Biochemist: E63 on the target catches my eye: an acidic residue on a helical surface otherwise rich in leucines, L62, L67 and L71 among them. The target is a bAvd-like domain-containing protein from bacteria, and the binder is a nanobody. Residues are numbered sequentially along each chain, not by an antibody scheme.

Target sequence: MRSYDTYKRIVDVTIDLPKRWKYGIGLSIEQSILSCLEELVMAKNAPRSLKAAYLIRASSHLEVTTLKMRLLLELKLANETKIFQIQANLEEIGRMLGGWLKSTQSL

Starting nanobody: QVQLQESGGGLVQAGGSLRLSCAASGSSFPIAGMGWYRQAPGKQREFVAISIEGGTYYAGSVKGRFTISRDNAKNTVYLQMNSLEPEDTAVYYCNVWQGFQQYWGQGTQVTVSA

Here is the predicted structure of the unmutated complex.
Amino acid sequence: MRSYDTYKRIVDVTIDLPKRWKYGIGLSIEQSILSCLEELVMAKNAPRSLKAAYLIRASSHLEVTTLKMRLLLELKLANETKIFQIQANLEEIGRMLGGWLKSTQSL
Amino acid sequence: QVQLQESGGGLVQAGGSLRLSCAASGSSFPIAGMGWYRQAPGKQREFVAISIEGGTYYAGSVKGRFTISRDNAKNTVYLQMNSLEPEDTAVYYCNVWQGFQQYWGQGTQVTVSA
Repeated sequence: MRSYDTYKRIVDVTIDLPKRWKYGIGLSIEQSILSCLEELVMAKNAPRSLKAAYLIRASSHLEVTTLKMRLLLELKLANETKIFQIQANLEEIGRMLGGWLKSTQSL
Repeated sequence: QVQLQESGGGLVQAGGSLRLSCAASGSSFPIAGMGWYRQAPGKQREFVAISIEGGTYYAGSVKGRFTISRDNAKNTVYLQMNSLEPEDTAVYYCNVWQGFQQYWGQGTQVTVSA
């Protein structure tokens, strides 16, 4: 649920980008967070022996999304407050994924 | 622990070219992004370029003149700097993102004389 809400907040930022950036970095950001969500759904539904692989891929997409959100600040394309709020949400998701991964790999 | 080795800086005349490289070692996870920042005397460090999943991105001041590329097999990023201007004079820092952390090189001086 939190990942889907964060996806929606990201789209709210990317939809307001200037046209040439919307279909470049904006689309790239949307694809990265959507890929994270897809891997999480796979992890939820997978047998225990396979969950870790999906969670690692989800975590990688999350890190890339976080970097791309920072890049919006570096390119002066988005409001700092919105970006920091989204980054805080992404970091929280990262902590939850780390905990889930650890629990999946323990006895 | 990511370790960074930069090379390629130096002195060049305006209009000239340089190629910077930065090799990363010691990473056990895929590197999320590799890029370059620069810091001119008396100025804040500023973004130059980055290579990440989904593409390459440039600061407006260098777009069209600089090209970033990445060799994932070697964990090495390159910055080809063409049509150099005196305003490009700065220390250039390699920046690597891995494991939700940033790593920085020690910097390489680029000096562009008129």

Structural biologist: In the starting model, three binder residues meet E63: A32 in CDR1, and G99 and F100 in CDR3. CDR2 lies along the leucines, with I50 and Y57 both against L71. Framework residues Y37 and F47 reach E74, and Q102 hydrogen-bonds to R70. All of this, structures and outcomes alike, is computed; no experiment stands behind it.

Biochemist: Trial 1 is Y57G, in CDR2. The tyrosine packs against the target's I25 and L71. What does Y57G do to the binder's predicted affinity for the target?

Structural biologist: Lowers it, by a large margin in the prediction, so the starting design stays the baseline. The model finds no reliable placement for G57. Glycine has no side chain to cover I25 and L71, which probably accounts for much of the loss.

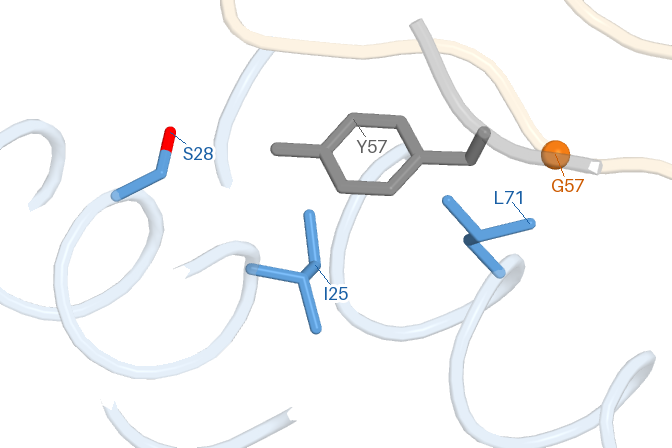
Close-up of Y57G, with the old side chain in gray, the new one in orange and the target's I25, S28 and L71 in blue. Dashes in these pictures mark polar contacts in a single prediction; some don't hold up in repeat predictions, and the text doesn't count them.

Biochemist: Trial 2 moves to CDR1 with A32I. The alanine makes a small contact with the target's E63. Could A32I give the binder a tighter hold on the target?

Structural biologist: No, the predicted hold stays similar, and the baseline is unchanged. I32 keeps E63 and adds V64 and L67. The larger greasy side chain finds greasy neighbors, yet the ranking doesn't reward them; the contacts don't say why.

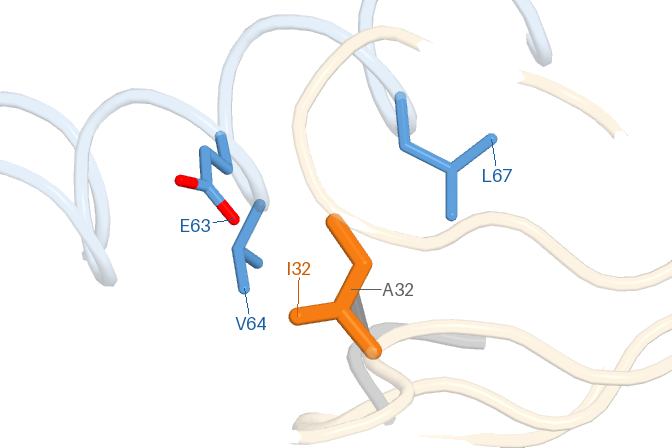
Close-up of A32I beside the target's E63, V64 and L67.

Biochemist: Trial 3 makes two CDR2 substitutions together, I50D and Y57F. I50 sits on the target's L67 and L71; Y57 covers I25 and L71. In the computational model, does the pair tighten or loosen the complex?

Structural biologist: It loosens the modelled complex, and badly. The baseline stands. Neither D50 nor F57 gets a trustworthy position. An acid facing two leucines is a likely burden, but the pair can't show how the loss divides.

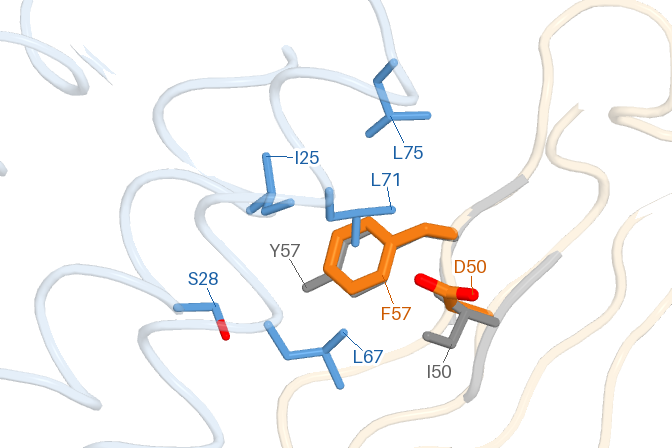
Close-up of I50D and Y57F laid onto the earlier design's pose, with the target's I25, S28, L67, L71 and L75.

Biochemist: Trial 4 changes only the isoleucine: I50P, again facing L67 and L71. Proline is at least nonpolar. What does it do to predicted affinity?

Structural biologist: Lowers it, again by a large predicted margin, so the baseline doesn't move. P50 has no dependable pose. Proline restricts the backbone and is a different shape from isoleucine, so being nonpolar may not be enough here.

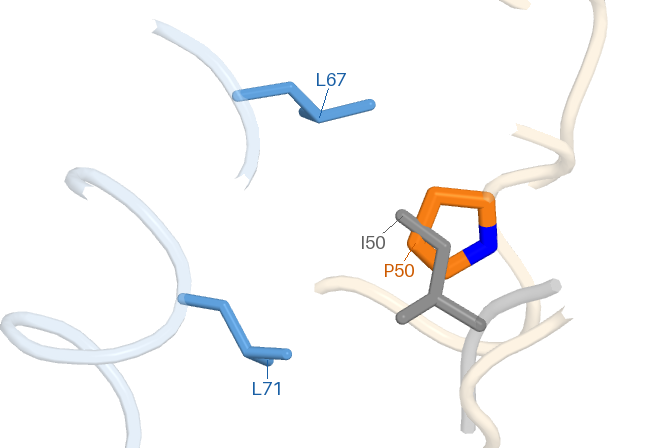
Close-up of I50P near the target's L67 and L71.

Biochemist: Trial 5 is Y58L, next door to Y57 in CDR2. Y58 only grazes the target's L75. Could Y58L give the binder a tighter hold?

Structural biologist: No, the hold is predicted to stay about the same, and the baseline is kept. L58 grazes L75 just as the tyrosine does. A residue at the margin of the interface probably has little to gain or lose from this swap.

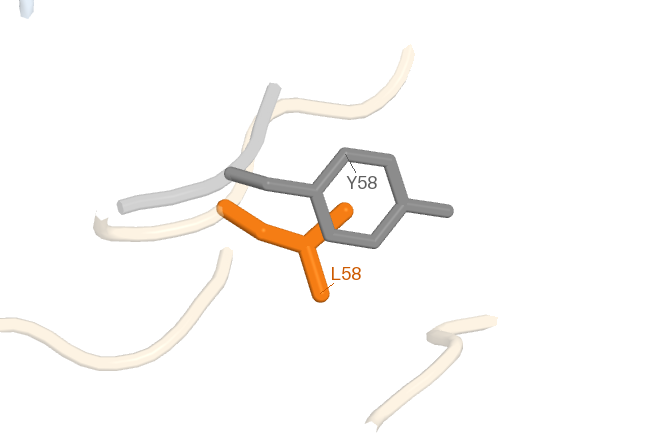
Close-up of Y58L, where no target residue is close enough to be drawn.

Biochemist: Trial 6 pairs Y57F in CDR2 with W97I in CDR3. Y57 touches I25 and L71, while W97 packs against L67 and R70. Does the model show the complex tightening or loosening?

Structural biologist: Loosening, with a large predicted drop. The baseline remains the starting design. Neither new side chain is placed with confidence. W97I removes an aromatic ring and Y57F removes a hydroxyl; either could contribute, and this trial can't separate them.

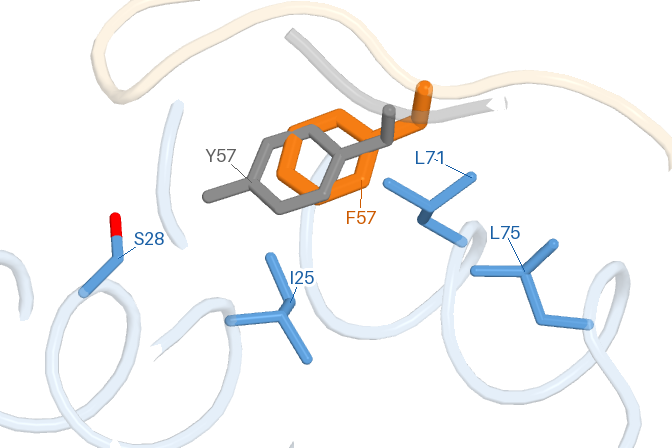
Close-up of Y57F, with the target's I25, S28, L71 and L75.

Biochemist: Trial 7 returns to CDR3 with W97F alone. The tryptophan still sits against the target's L67 and R70. What does exchanging it for a smaller aromatic do to predicted affinity?

Structural biologist: Raises it, a plain predicted gain, and W97F is carried forward into the baseline. F97 keeps L67, gives up R70, and picks up E63 and T66. The smaller ring possibly fits this patch better while remaining aromatic.

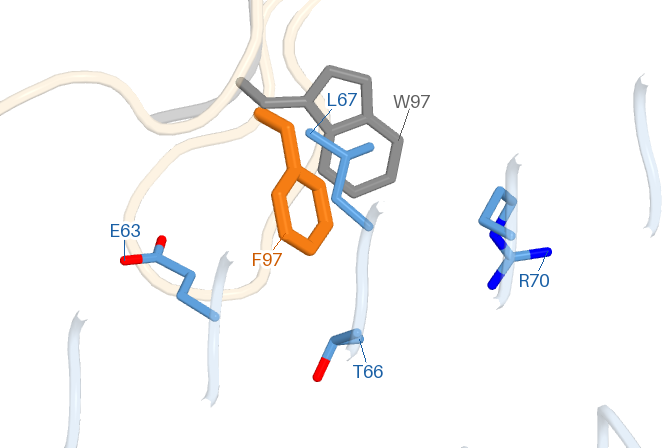
Close-up of W97F, with the target's E63, T66, L67 and R70.

Biochemist: Trial 8 adds F29S in CDR1 and Q98H in CDR3 to that baseline. F29 has no steady contact with the target, and Q98 only brushes E63. Could the pair give a tighter hold?

Structural biologist: Yes, a tighter hold is predicted, by a plain margin, and both substitutions join the baseline. Yet S29 still makes no steady contact, and H98 brushes E63 much as Q98 does. The contacts don't explain the gain, nor can it be assigned to one of the two.

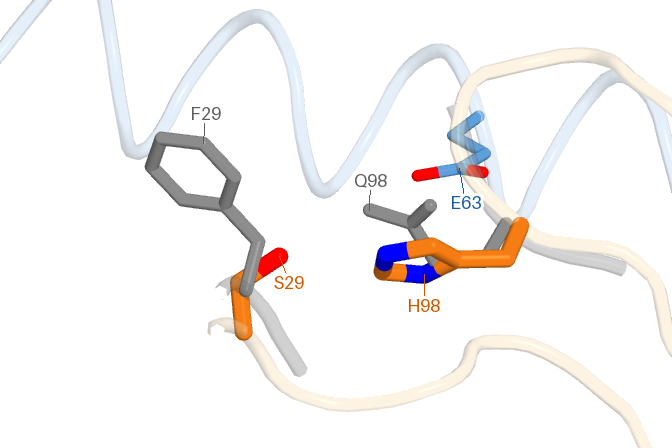
Close-up of F29S and Q98H, with the target's E63.

Biochemist: Trial 9 combines A32K in CDR1 with I52L in CDR2. A32 touches E63; I52 lies against L67 and K68. A lysine near an acid sounds sensible on paper. Does the modelled complex tighten or loosen?

Structural biologist: It loosens, with a large predicted loss, and the baseline holds. K32 does pack against E63, along with S60 and V64, while L52 keeps L67 but no longer packs on K68. Opposite charges evidently don't guarantee a gain, and the contacts leave the size of the drop unexplained. Nor can the blame be split between the two.

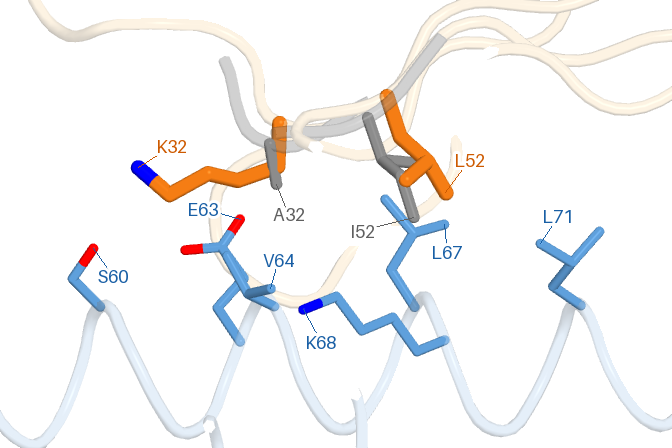
Close-up of A32K and I52L, with the target's S60, E63, V64, L67, K68 and L71.

Biochemist: Trial 10 tries a large aromatic in the middle of CDR2: I50W. The isoleucine still rests on L67 and L71. What happens to predicted affinity?

Structural biologist: It falls, by a plain predicted margin, so the baseline keeps I50. W50 holds both leucines and adds R70, and the binder's F100 gains a contact with the target's G94. More contacts, then, but a poorer ranking; perhaps tryptophan is simply too bulky for this spot.

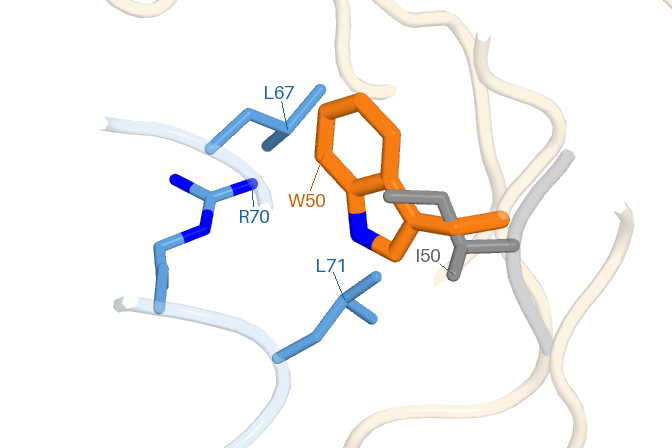
Close-up of I50W, with the target's L67, R70 and L71.

Biochemist: Trial 11 keeps that tryptophan and adds a partner: I50W with Y57F. In the baseline, I50 covers L67 and L71, and Y57 covers I25 and L71. Could the two together give a tighter hold?

Structural biologist: No, a much looser hold is predicted, and the baseline stays. W50 now packs on L67 only, whereas F57 keeps both I25 and L71. I50W alone is already unfavorable, and the pair ranks lower still. That hints that the tyrosine's hydroxyl matters, though Y57F is never seen by itself.

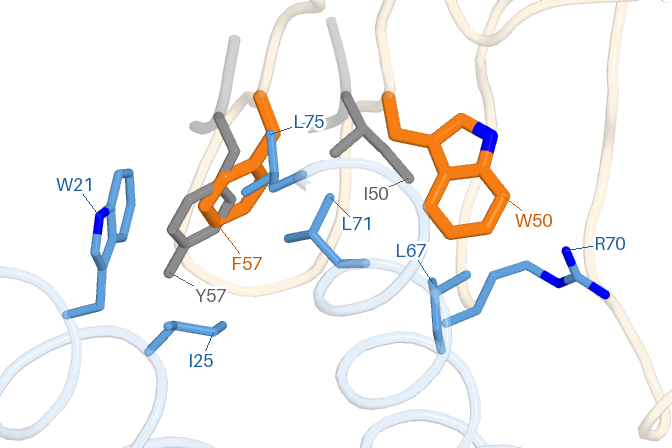
Close-up of I50W and Y57F, with the target's W21, I25, L67, R70, L71 and L75.

Biochemist: Trial 12 isolates position 57 with Y57I, an aliphatic residue in place of the ring that touches I25 and L71. In the model, does it tighten or loosen the complex?

Structural biologist: It loosens the modelled complex, plainly though not drastically, and the baseline is kept. I57 still reaches I25 but trades L71 for L75. A greasy side chain seems able to do part of the job, without fully replacing tyrosine's larger aromatic surface.

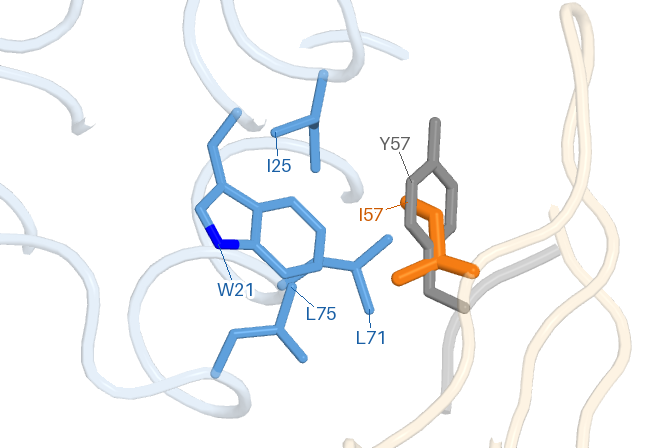
Close-up of Y57I, with the target's W21, I25, L71 and L75.

Biochemist: Trial 13 changes both loops, with Y57V in CDR2 and F97L in CDR3. Y57 has its usual I25 and L71; F97 packs against E63, T66 and L67. What do the two do to predicted affinity?

Structural biologist: They lower it by a large predicted margin, leaving the baseline as it was. Neither V57 nor L97 is confidently placed. Both substitutions replace an aromatic ring with a smaller aliphatic group, a plausible shared weakness, but their separate costs are unknown.

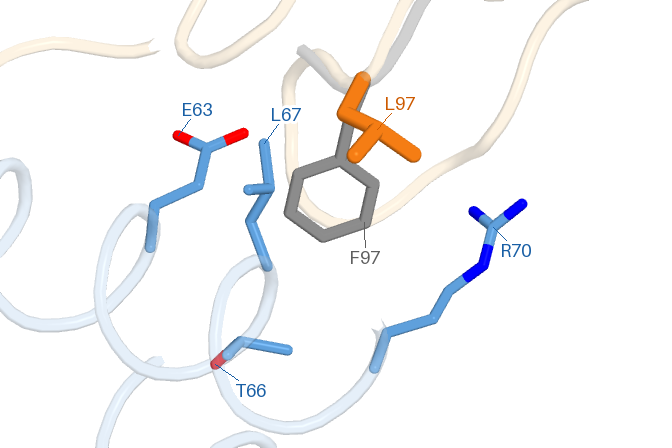
Close-up of F97L, with the target's E63, T66, L67 and R70.

Biochemist: Trial 14 is G54E in CDR2. G54 makes no steady contact with the target, though its neighbor E53 lies near V64 and K68. Could an added acid here give a tighter hold?

Structural biologist: Yes, a plainly tighter hold is predicted, and G54E enters the baseline. E54 itself makes no steady contact. Instead, E53 now forms a salt bridge with the target's K68. The gain may come through that neighbor, since acid and lysine attract, but the link is an inference.

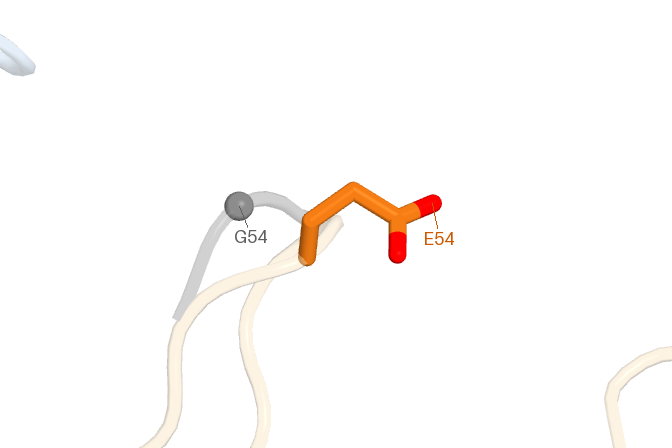
Close-up of G54E, where no target residue is close enough to be drawn.

Biochemist: Trial 15 places a large basic residue in CDR3: G99R. The glycine's backbone hydrogen-bonds to the target's E63. Does the modelled complex tighten or loosen?

Structural biologist: Neither; it is predicted to hold about as well as before, and the baseline keeps G99. R99 makes the same backbone hydrogen bond to E63, and no contact from its side chain is seen. Since the bond belongs to the backbone, it can plausibly survive the swap.

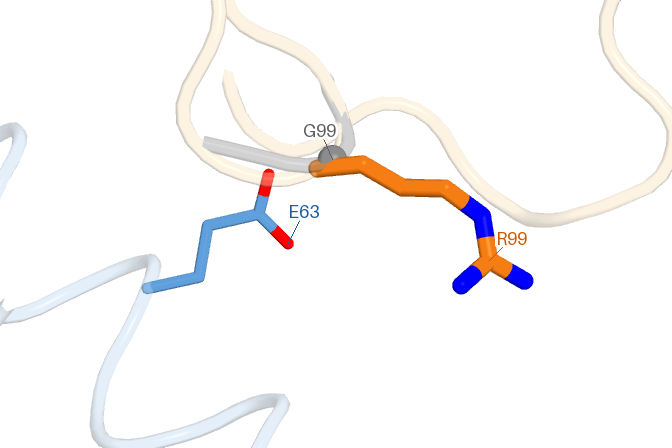
Close-up of G99R, with the target's E63.

Biochemist: Trial 16 puts arginine at another CDR3 position: F97R. The phenylalanine touches E63, T66 and L67. E63 might welcome a positive charge, but R70 is close too. What does F97R do to predicted affinity?

Structural biologist: Lowers it, by a large predicted margin, and the baseline stays put. The model gives R97 no reliable position. Losing the aromatic ring against L67 for a charged chain likely costs more than any attraction to E63 returns.

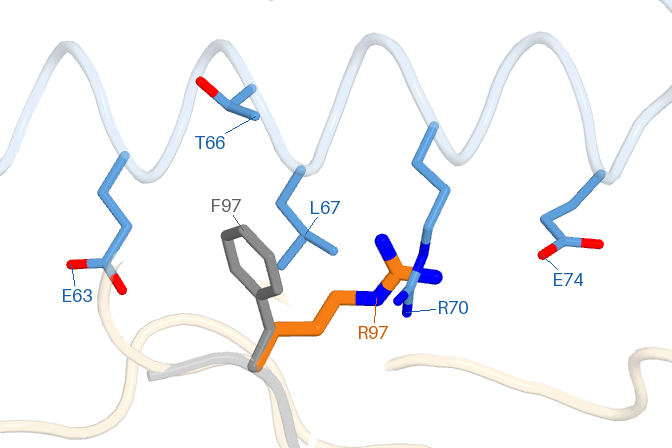
Close-up of F97R laid onto the earlier design's pose, with the target's E63, T66, L67, R70 and E74.

Biochemist: Trial 17 pairs Y57S in CDR2 with F100D in CDR3. Y57 covers I25 and L71. F100 packs on L62, E63 and T66, and its backbone hydrogen-bonds to E63. Could this more polar pair hold tighter?

Structural biologist: No, a far looser hold is predicted, and the baseline is unchanged. Neither S57 nor D100 is placed with any certainty. Two aromatic rings are gone, and D100 would bring a negative charge toward E63. Both are plausible costs, but they can't be weighed separately.

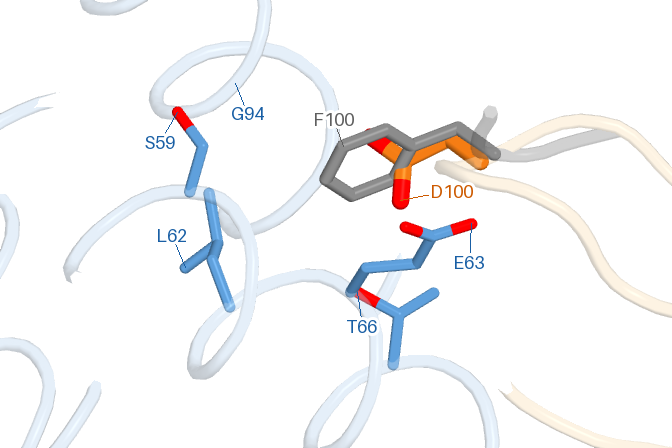
Close-up of F100D laid onto the earlier design's pose, with the target's S59, L62, E63, T66 and G94.

Biochemist: So which design finishes best?

Structural biologist: The baseline after G54E, carrying W97F, F29S, Q98H and G54E. It is predicted to be far better than the start, with moderate confidence in its modelled interface.

Final nanobody: QVQLQESGGGLVQAGGSLRLSCAASGSSSPIAGMGWYRQAPGKQREFVAISIEEGTYYAGSVKGRFTISRDNAKNTVYLQMNSLEPEDTAVYYCNVFHGFQQYWGQGTQVTVSA

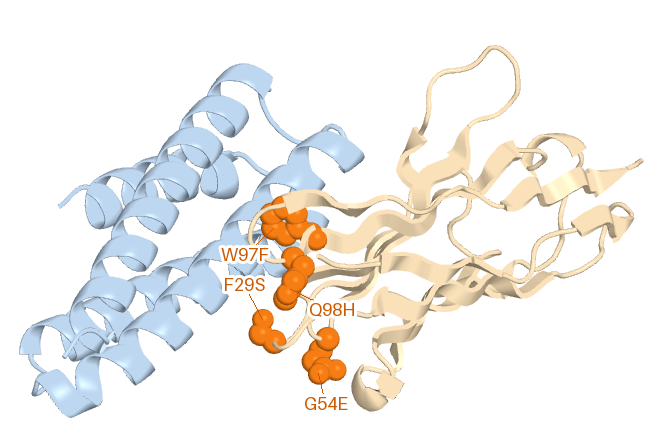
The whole final complex, target in pale blue and binder in pale orange, with the side chains that differ from the start as orange spheres.

Biochemist: What does this target want from a binder?

Structural biologist: The predictions favor a greasy CDR2 surface against I25, L67 and L71. At position 50, isoleucine outranks proline and tryptophan, and aspartate fares badly in its one paired trial. At 57, keep tyrosine: glycine and isoleucine both lose on their own, and phenylalanine, valine and serine appear only in losing pairs.

In CDR3, position 97 favors phenylalanine, an aromatic smaller than tryptophan, over arginine; leucine and isoleucine are tested only alongside other changes. F100 is worth keeping too, though its one replacement came with Y57S.

Biochemist: And the charged residues on the target?

Structural biologist: E63 is met largely by the backbone at 99 and 100, so the side chain at 99 looks flexible. Acid near K68 is favored, through E53 with E54 beside it. A basic residue near E63 isn't a safe bet: F97R loses, and A32K loses alongside I52L. R70 is met by polar N95 and Q102, neither of them varied here.

Positions 32 and 58 tolerate the single greasy swaps tried. The gain from F29S with Q98H remains unexplained, a reminder that contacts alone don't account for every predicted ranking.